# Nanobody mutations against a Sungbacteria SLT domain protein

The target is a transglycosylase SLT domain-containing protein from Candidatus Sungbacteria.

Target sequence, possibly a single domain: MDVKEFAERTAREAGLRPDLIQNLIRCESEWKLDAKGDNGASYGILQFKAPTFALFSKKYGLEDLEIENPYHQIELASLMIRDGYIIHWKNCGKKLGLIK

Starting nanobody, numbered sequentially along the chain: QVQLQESGGGLVQPGGSLRLSCAASGRTSSIVAMSWFRQAPGKEREFVATALWGSGKTFYADSVQGRFTVSRDNAKNTVYLQMNSLKPEDTAVYYCAIGTLDGTDDEYDYWGQGTQVTVSS

Computed backbone of the complex, before any changes:
């Protein structure tokens, strides 16, 4: 399953608009799997910070997830956004109308 | 509750080295990661490095990659930032910060007070 299809399916399974995660990915990284942002603080297609990824992976009992894996970033982000943690994508969230 | 104590800052010449420490005390069993940030006068605080508690993986800002190394002393609940080949641009107050599972679900629940690093000839 390609990454774009996975993002759409994962959004639906989390009860989100089907294009929400795709739009966030486009804003954060333009779909670049190995993107680095914020002087190296953020990584991957959804620009996770490593401490954030580790914290929420542990919170959800998904400690085998790896930040370098784009499917793992999509899976974790879908759970976080479902549960109200969209603030971790503040700039793009505001641009997309997901954060006031 | 977790308390953080930074130490090791000071004045050093360009090309020199310093080793910063951040000692964690209190309820340390829930620590997930420890990160270093820095803030220079008139600038926003910026990421420097992260050490993950579980996996031991480390991550560095582009500006310090290859010059700075983060390490842990598990027996002391302490992380270190070894800063080599220091440049005037590294002058800043350096902060450590940690995320914990029993905090507020923010990525950084606790912050140290900071230690000044000055790189000047």

All structures and binding outcomes here are computed, and none has been measured.

## Alanine in place of Thr50

The binder's Thr50, in CDR2, rests against target Pro51. Per the model, alanine here probably impairs recognition of the target. Ala50 makes no stable contact, and binder Val32 loses target Ala54. A lone methyl group is likely too short to reach the proline. The starting design remains the incumbent.

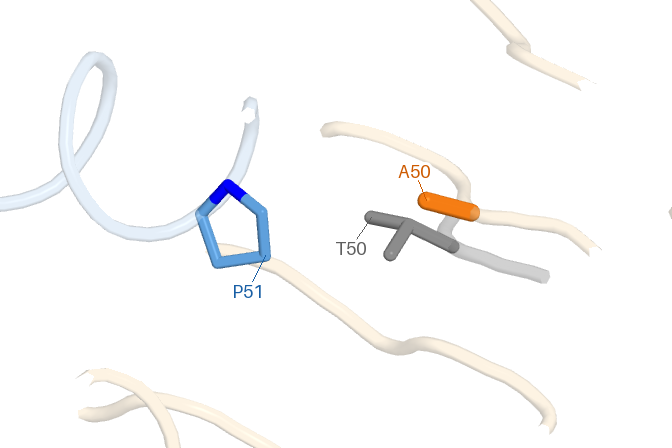
Alanine in place of Thr50 near target Pro51, with the old side chain gray, the new one orange and target residues blue. Only one of the repeated predictions is pictured each time, with dashes for its possible hydrogen bonds; some don't hold up in repeat predictions, and the text doesn't count them.

## Aspartate in place of Ala33, tryptophan in place of Leu101

Ala33 in CDR1 touches target Pro51, and Leu101 in CDR3 lies against target Lys58. In our computational screen, the pair is predicted to weaken binding greatly. No reliable complex emerges, and both are dropped. Charge beside the proline or bulk beside the lysine could be responsible.

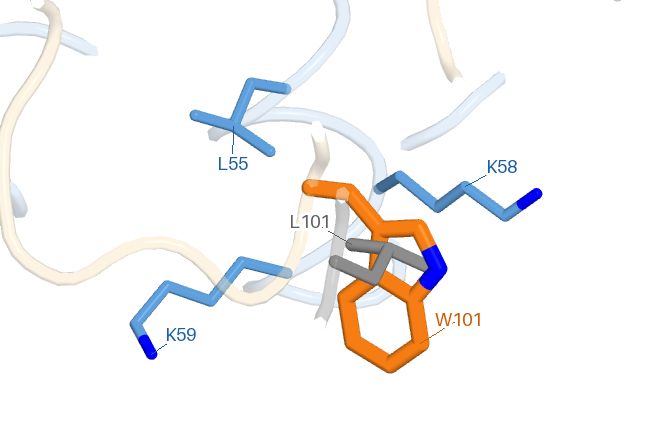
Tryptophan in place of Leu101, overlaid on the incumbent's pose with target Leu55, Lys58 and Lys59.

## Leucine in place of Phe59, methionine in place of Tyr108

Phe59 in CDR2 covers target Ala50 and Ile67, while Tyr108 in CDR3 meets target Pro51. The predicted binding call is a large loss. The model cannot place this design with confidence. Flat rings may fit these surfaces better than aliphatic chains, though either mutation could account for the drop.

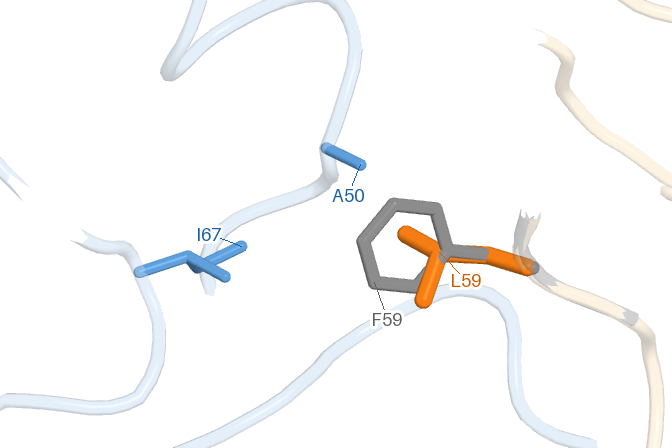
Leucine in place of Phe59, overlaid on the incumbent's pose with target Ala50 and Ile67.

## Arginine in place of Ser35, valine in place of Leu101, arginine in place of Glu107

Ser35 in CDR1 grazes target Pro51. In CDR3, Leu101 contacts target Lys58 and Glu107 hydrogen-bonds to target Thr52. Per the model, the combination probably impairs recognition severely. No dependable pose results. Added positive charge may suit this lysine-bearing surface poorly, but the three effects cannot be separated.

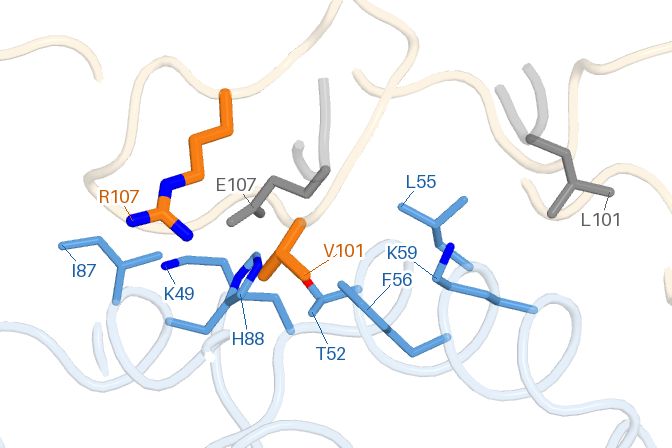
Valine in place of Leu101 and arginine in place of Glu107, overlaid on the incumbent's pose with target Lys49, Thr52, Leu55 and neighbors.

## Glycine in place of Ala33, isoleucine in place of Thr100

Ala33 sits against target Pro51, and Thr100 in CDR3 only brushes target Leu55. Our screen predicts essentially unchanged binding. Gly33 gives up the proline contact, and Ile100 stays marginal. Both positions seem to contribute little, unless their effects cancel. Neither mutation is kept.

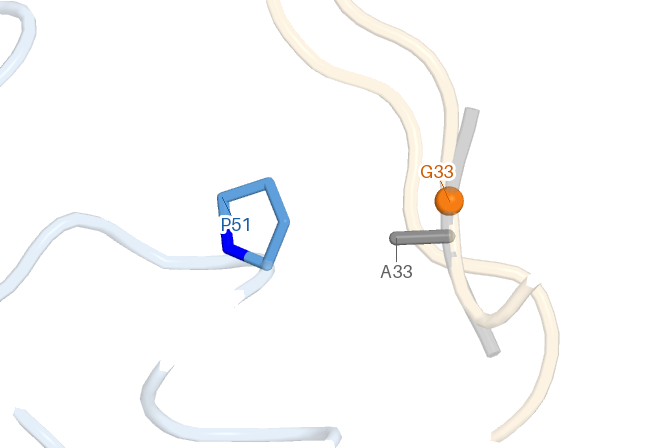
Glycine in place of Ala33, near target Pro51.

## Isoleucine in place of Leu52, glycine in place of Asp106

Leu52 in CDR2 contacts target Ala50 and Ala54, while Asp106 in CDR3 has no regular partner. The computed binding call is no appreciable change, so the incumbent stays. Ile52 covers the same alanines, as might be expected of an isomer, and Gly106 makes no lasting contact. Framework Ala61 loses target Asn39 at no evident cost.

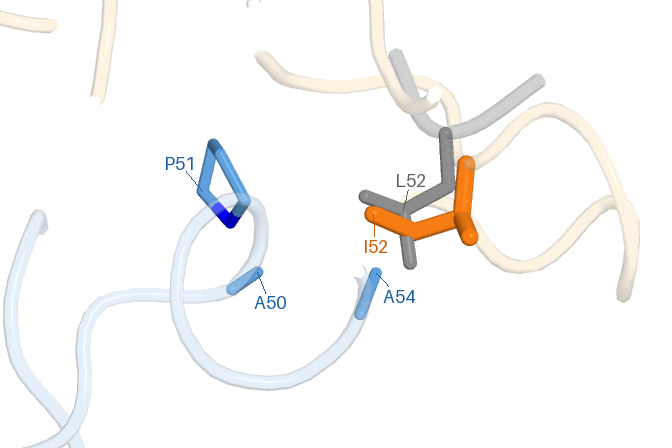
Isoleucine in place of Leu52, with target Ala50, Pro51 and Ala54.

## Methionine in place of Glu107

The binder's Glu107 hydrogen-bonds to target Thr52. Per the model, methionine probably impairs recognition, and it is not retained. Met107 lies against target Pro51, Thr52 and Leu55, but the hydrogen bond is gone. The wider packing apparently cannot replace a carboxylate, which may also benefit from nearby target Lys49.

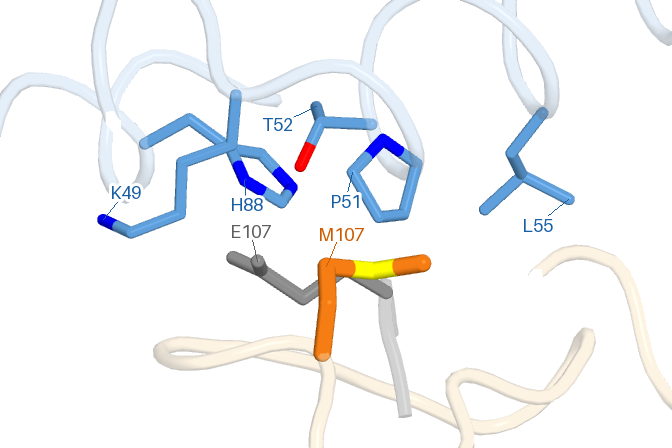
Methionine in place of Glu107, with target Lys49, Pro51, Thr52, Leu55 and His88.

## Isoleucine in place of Leu52, threonine in place of Asp105

Leu52 rests on target Ala50 and Ala54, and Asp105 in CDR3 skims target Tyr85 and His88. In our screen, the pair is predicted to leave binding about the same. Both replacements reproduce the old contacts, suggesting that position 105 needs no charge. The incumbent is unchanged.

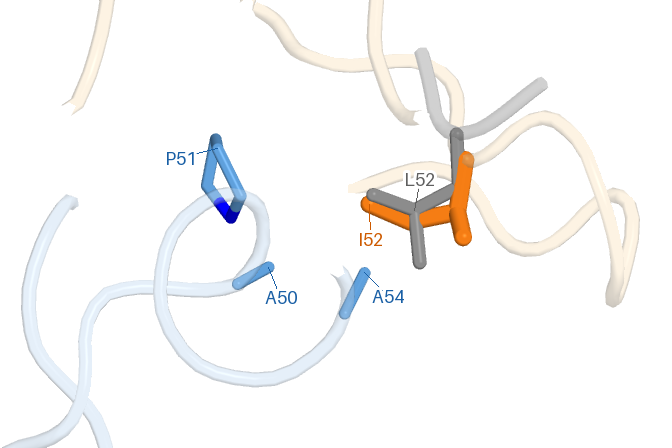
Isoleucine in place of Leu52, beside target Ala50, Pro51 and Ala54.

## Serine in place of Phe59

The binder's Phe59 spans target Ala50 and Ile67. The predicted binding call for serine is a loss. The pose becomes uncertain, and phenylalanine stays. This single mutation implicates position 59 directly: a small polar side chain probably leaves the nonpolar patch uncovered.

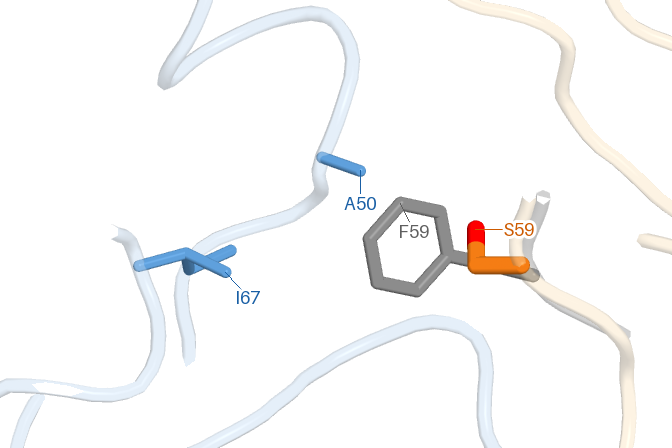
Serine in place of Phe59, overlaid on the incumbent's pose with target Ala50 and Ile67.

## Aspartate in place of Phe59, phenylalanine in place of Glu107, glutamate in place of Tyr108

Phe59 contacts target Ala50 and Ile67, Glu107 bonds to target Thr52, and Tyr108 leans on target Pro51. Per the model, these mutations probably impair recognition drastically. No credible complex forms, and all are discarded. Putting charges on nonpolar surfaces while removing a polar bond is a plausible cause, with individual shares unknown.

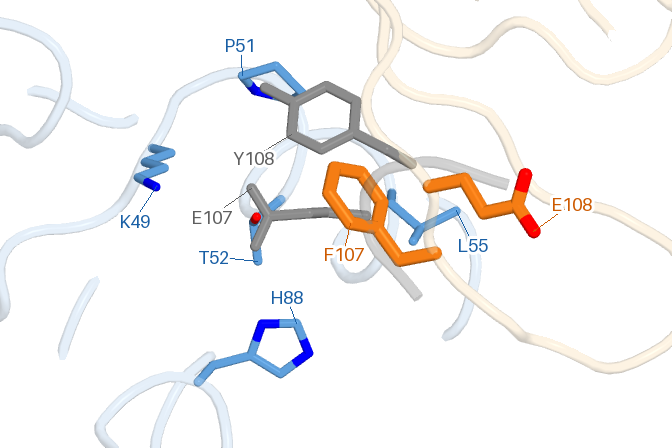
Phenylalanine in place of Glu107 and glutamate in place of Tyr108, overlaid on the incumbent's pose with target Lys49, Pro51, Thr52, Leu55 and His88.

## Valine in place of Leu52, leucine in place of Gly99

Leu52 lies on target Ala50 and Ala54, whereas Gly99 in CDR3 has no consistent contact. In our screen, the pair is predicted to strengthen binding, and this design becomes the incumbent. Val52 only just reaches the alanines, but Leu99 settles against target Pro51 and Leu55. That new hydrophobic packing is the likelier source of the gain, although neither mutation is tested alone.

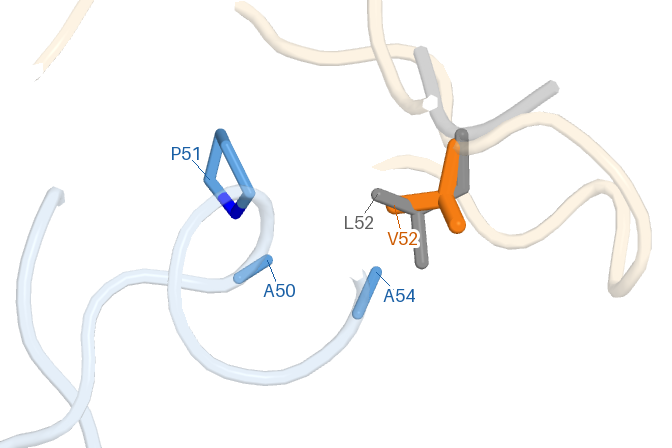
Valine in place of Leu52, with target Ala50, Pro51 and Ala54.

## Glutamate in place of Asp105

In the new incumbent, Asp105 contacts target Ile87. The computed binding call for glutamate is no real change. Glu105 keeps both the charge and the contact, so its extra length seems to add nothing. Aspartate stays.

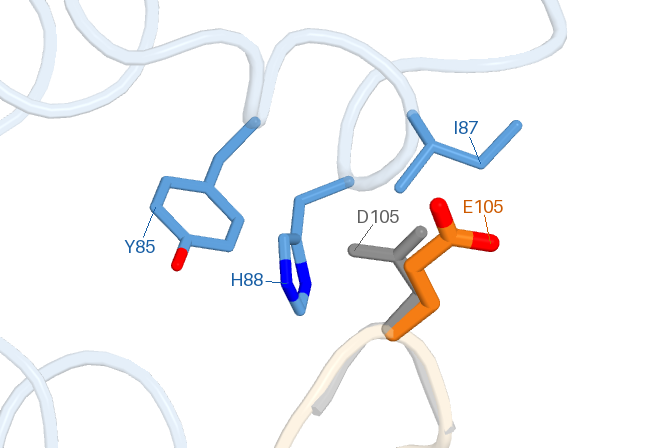
Glutamate in place of Asp105, with target Tyr85, Ile87 and His88.

## Tryptophan in place of Leu99, methionine in place of Gly103

Leu99 sits against target Pro51 and Leu55, and Gly103 in CDR3 lightly touches target Leu55 and Lys59. Per the model, the pair probably impairs recognition sharply. The binder has no trustworthy placement, and neither mutation is kept. Tryptophan may overfill the space leucine occupies, though methionine could also contribute.

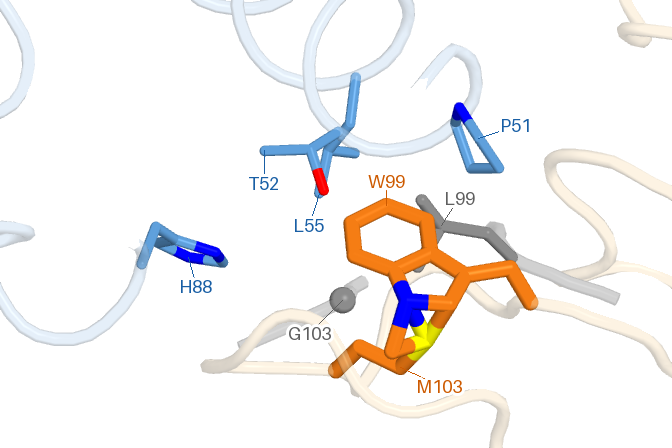
Tryptophan in place of Leu99 and methionine in place of Gly103, overlaid on the incumbent's pose with target Pro51, Thr52, Leu55 and His88.

## Tryptophan in place of Gly103

The binder's Gly103 makes only glancing contact with target Leu55 and Lys59. In our screen, tryptophan is predicted to weaken binding, so the incumbent stands. Trp103 nevertheless presses against target Leu55, Phe56 and His88. These added contacts do not explain the loss.

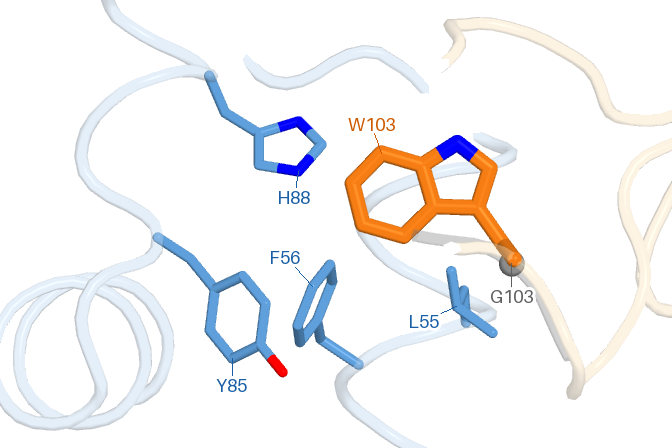
Tryptophan in place of Gly103, with target Leu55, Phe56, Tyr85 and His88.

## Leucine in place of Val52, glutamate in place of Leu101, glycine in place of Asp106

Val52 grazes target Ala50 and Ala54. Leu101 lies against target Lys58 and makes a backbone hydrogen bond to target Lys59, while Asp106 has no stable partner. The predicted binding call is a gain, and all three enter the incumbent.

Leu52 restores packing on the alanines, and Gly106 brushes target His88. Glu101 loses the backbone bond but still packs against Lys58 and adds a salt bridge to it. Charge pairing and fuller packing may both help, but no mutation can be credited alone.

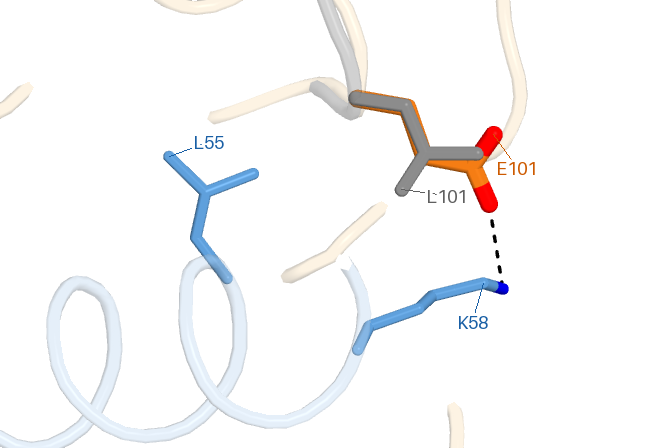
Glutamate in place of Leu101, with target Leu55 and Lys58.

## Tyrosine in place of Gly103

The binder's Gly103 still just skirts target Leu55 and Lys59. Per the model, tyrosine probably enhances recognition, and this design becomes the incumbent. Tyr103 itself only grazes Leu55. However, binder Thr104 now packs against target Phe56 and Tyr85 and forms a backbone hydrogen bond to target His88.

The benefit is probably indirect, through the shape of the loop. Tryptophan, tried in an earlier incumbent, occupied much of that same surface itself, perhaps leaving Thr104 no room.

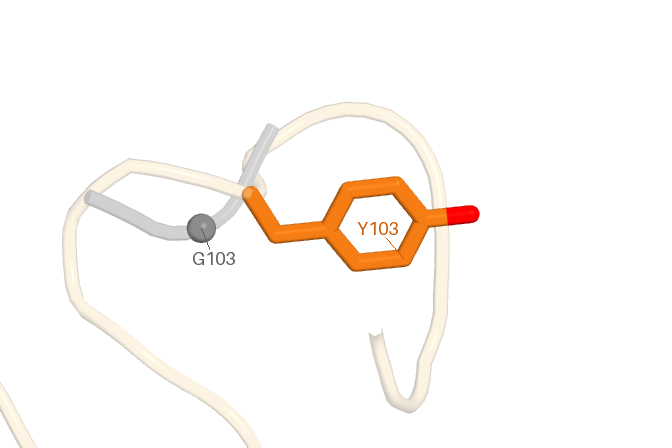
Tyrosine in place of Gly103, with no target residue close enough to be drawn.

## The resulting nanobody

This last incumbent is the best design overall, with a confidently modelled interface and predicted binding far better than at the start. It carries four net mutations, all in CDR3: Leu99, Glu101, Tyr103 and Gly106.

Final sequence: QVQLQESGGGLVQPGGSLRLSCAASGRTSSIVAMSWFRQAPGKEREFVATALWGSGKTFYADSVQGRFTVSRDNAKNTVYLQMNSLKPEDTAVYYCAILTEDYTDGEYDYWGQGTQVTVSS

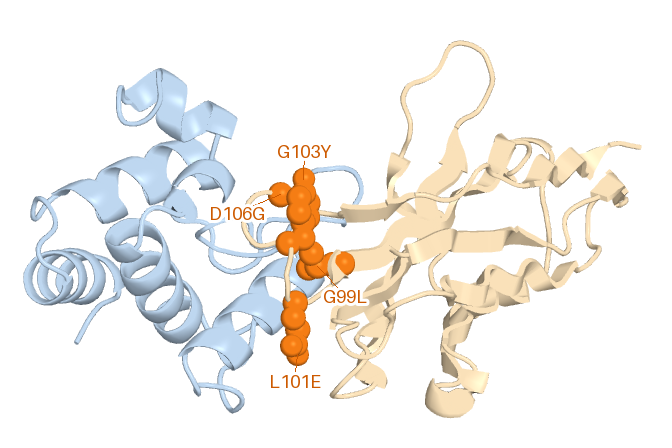
The final complex, with the target pale blue, the binder pale orange and side chains that differ from the start as orange spheres.

## What the target wants

The predictions favor close nonpolar packing along the target helix bearing Ala50, Pro51, Ala54 and Leu55. The binder's Thr50, Leu99 and Tyr108 surround Pro51, Val32 covers Ala54 and Leu55, and leucine or isoleucine at 52 meets both alanines. Phe59 spans target Ala50 and Ile67, and every design replacing it fares worse.

Around this core, the model favors complementary charges. Binder Glu101, Glu107 and Asp62 pair with target Lys58, Lys49 and Lys36 respectively, and binder Lys57 pairs with target Glu68. Framework Glu46 and Phe47 hold the target loop around Asn39. In CDR3, tyrosine at 103 appears to help Thr104 reach target Phe56, Tyr85 and His88, while positions 105 and 106 look tolerant.

The predictions argue against alanine at binder position 50, serine at 59, methionine at 107 and tryptophan at 103. Added arginines, acids facing the nonpolar core, and tryptophan at 99 or 101 also look unfavorable, though these appear only in combinations.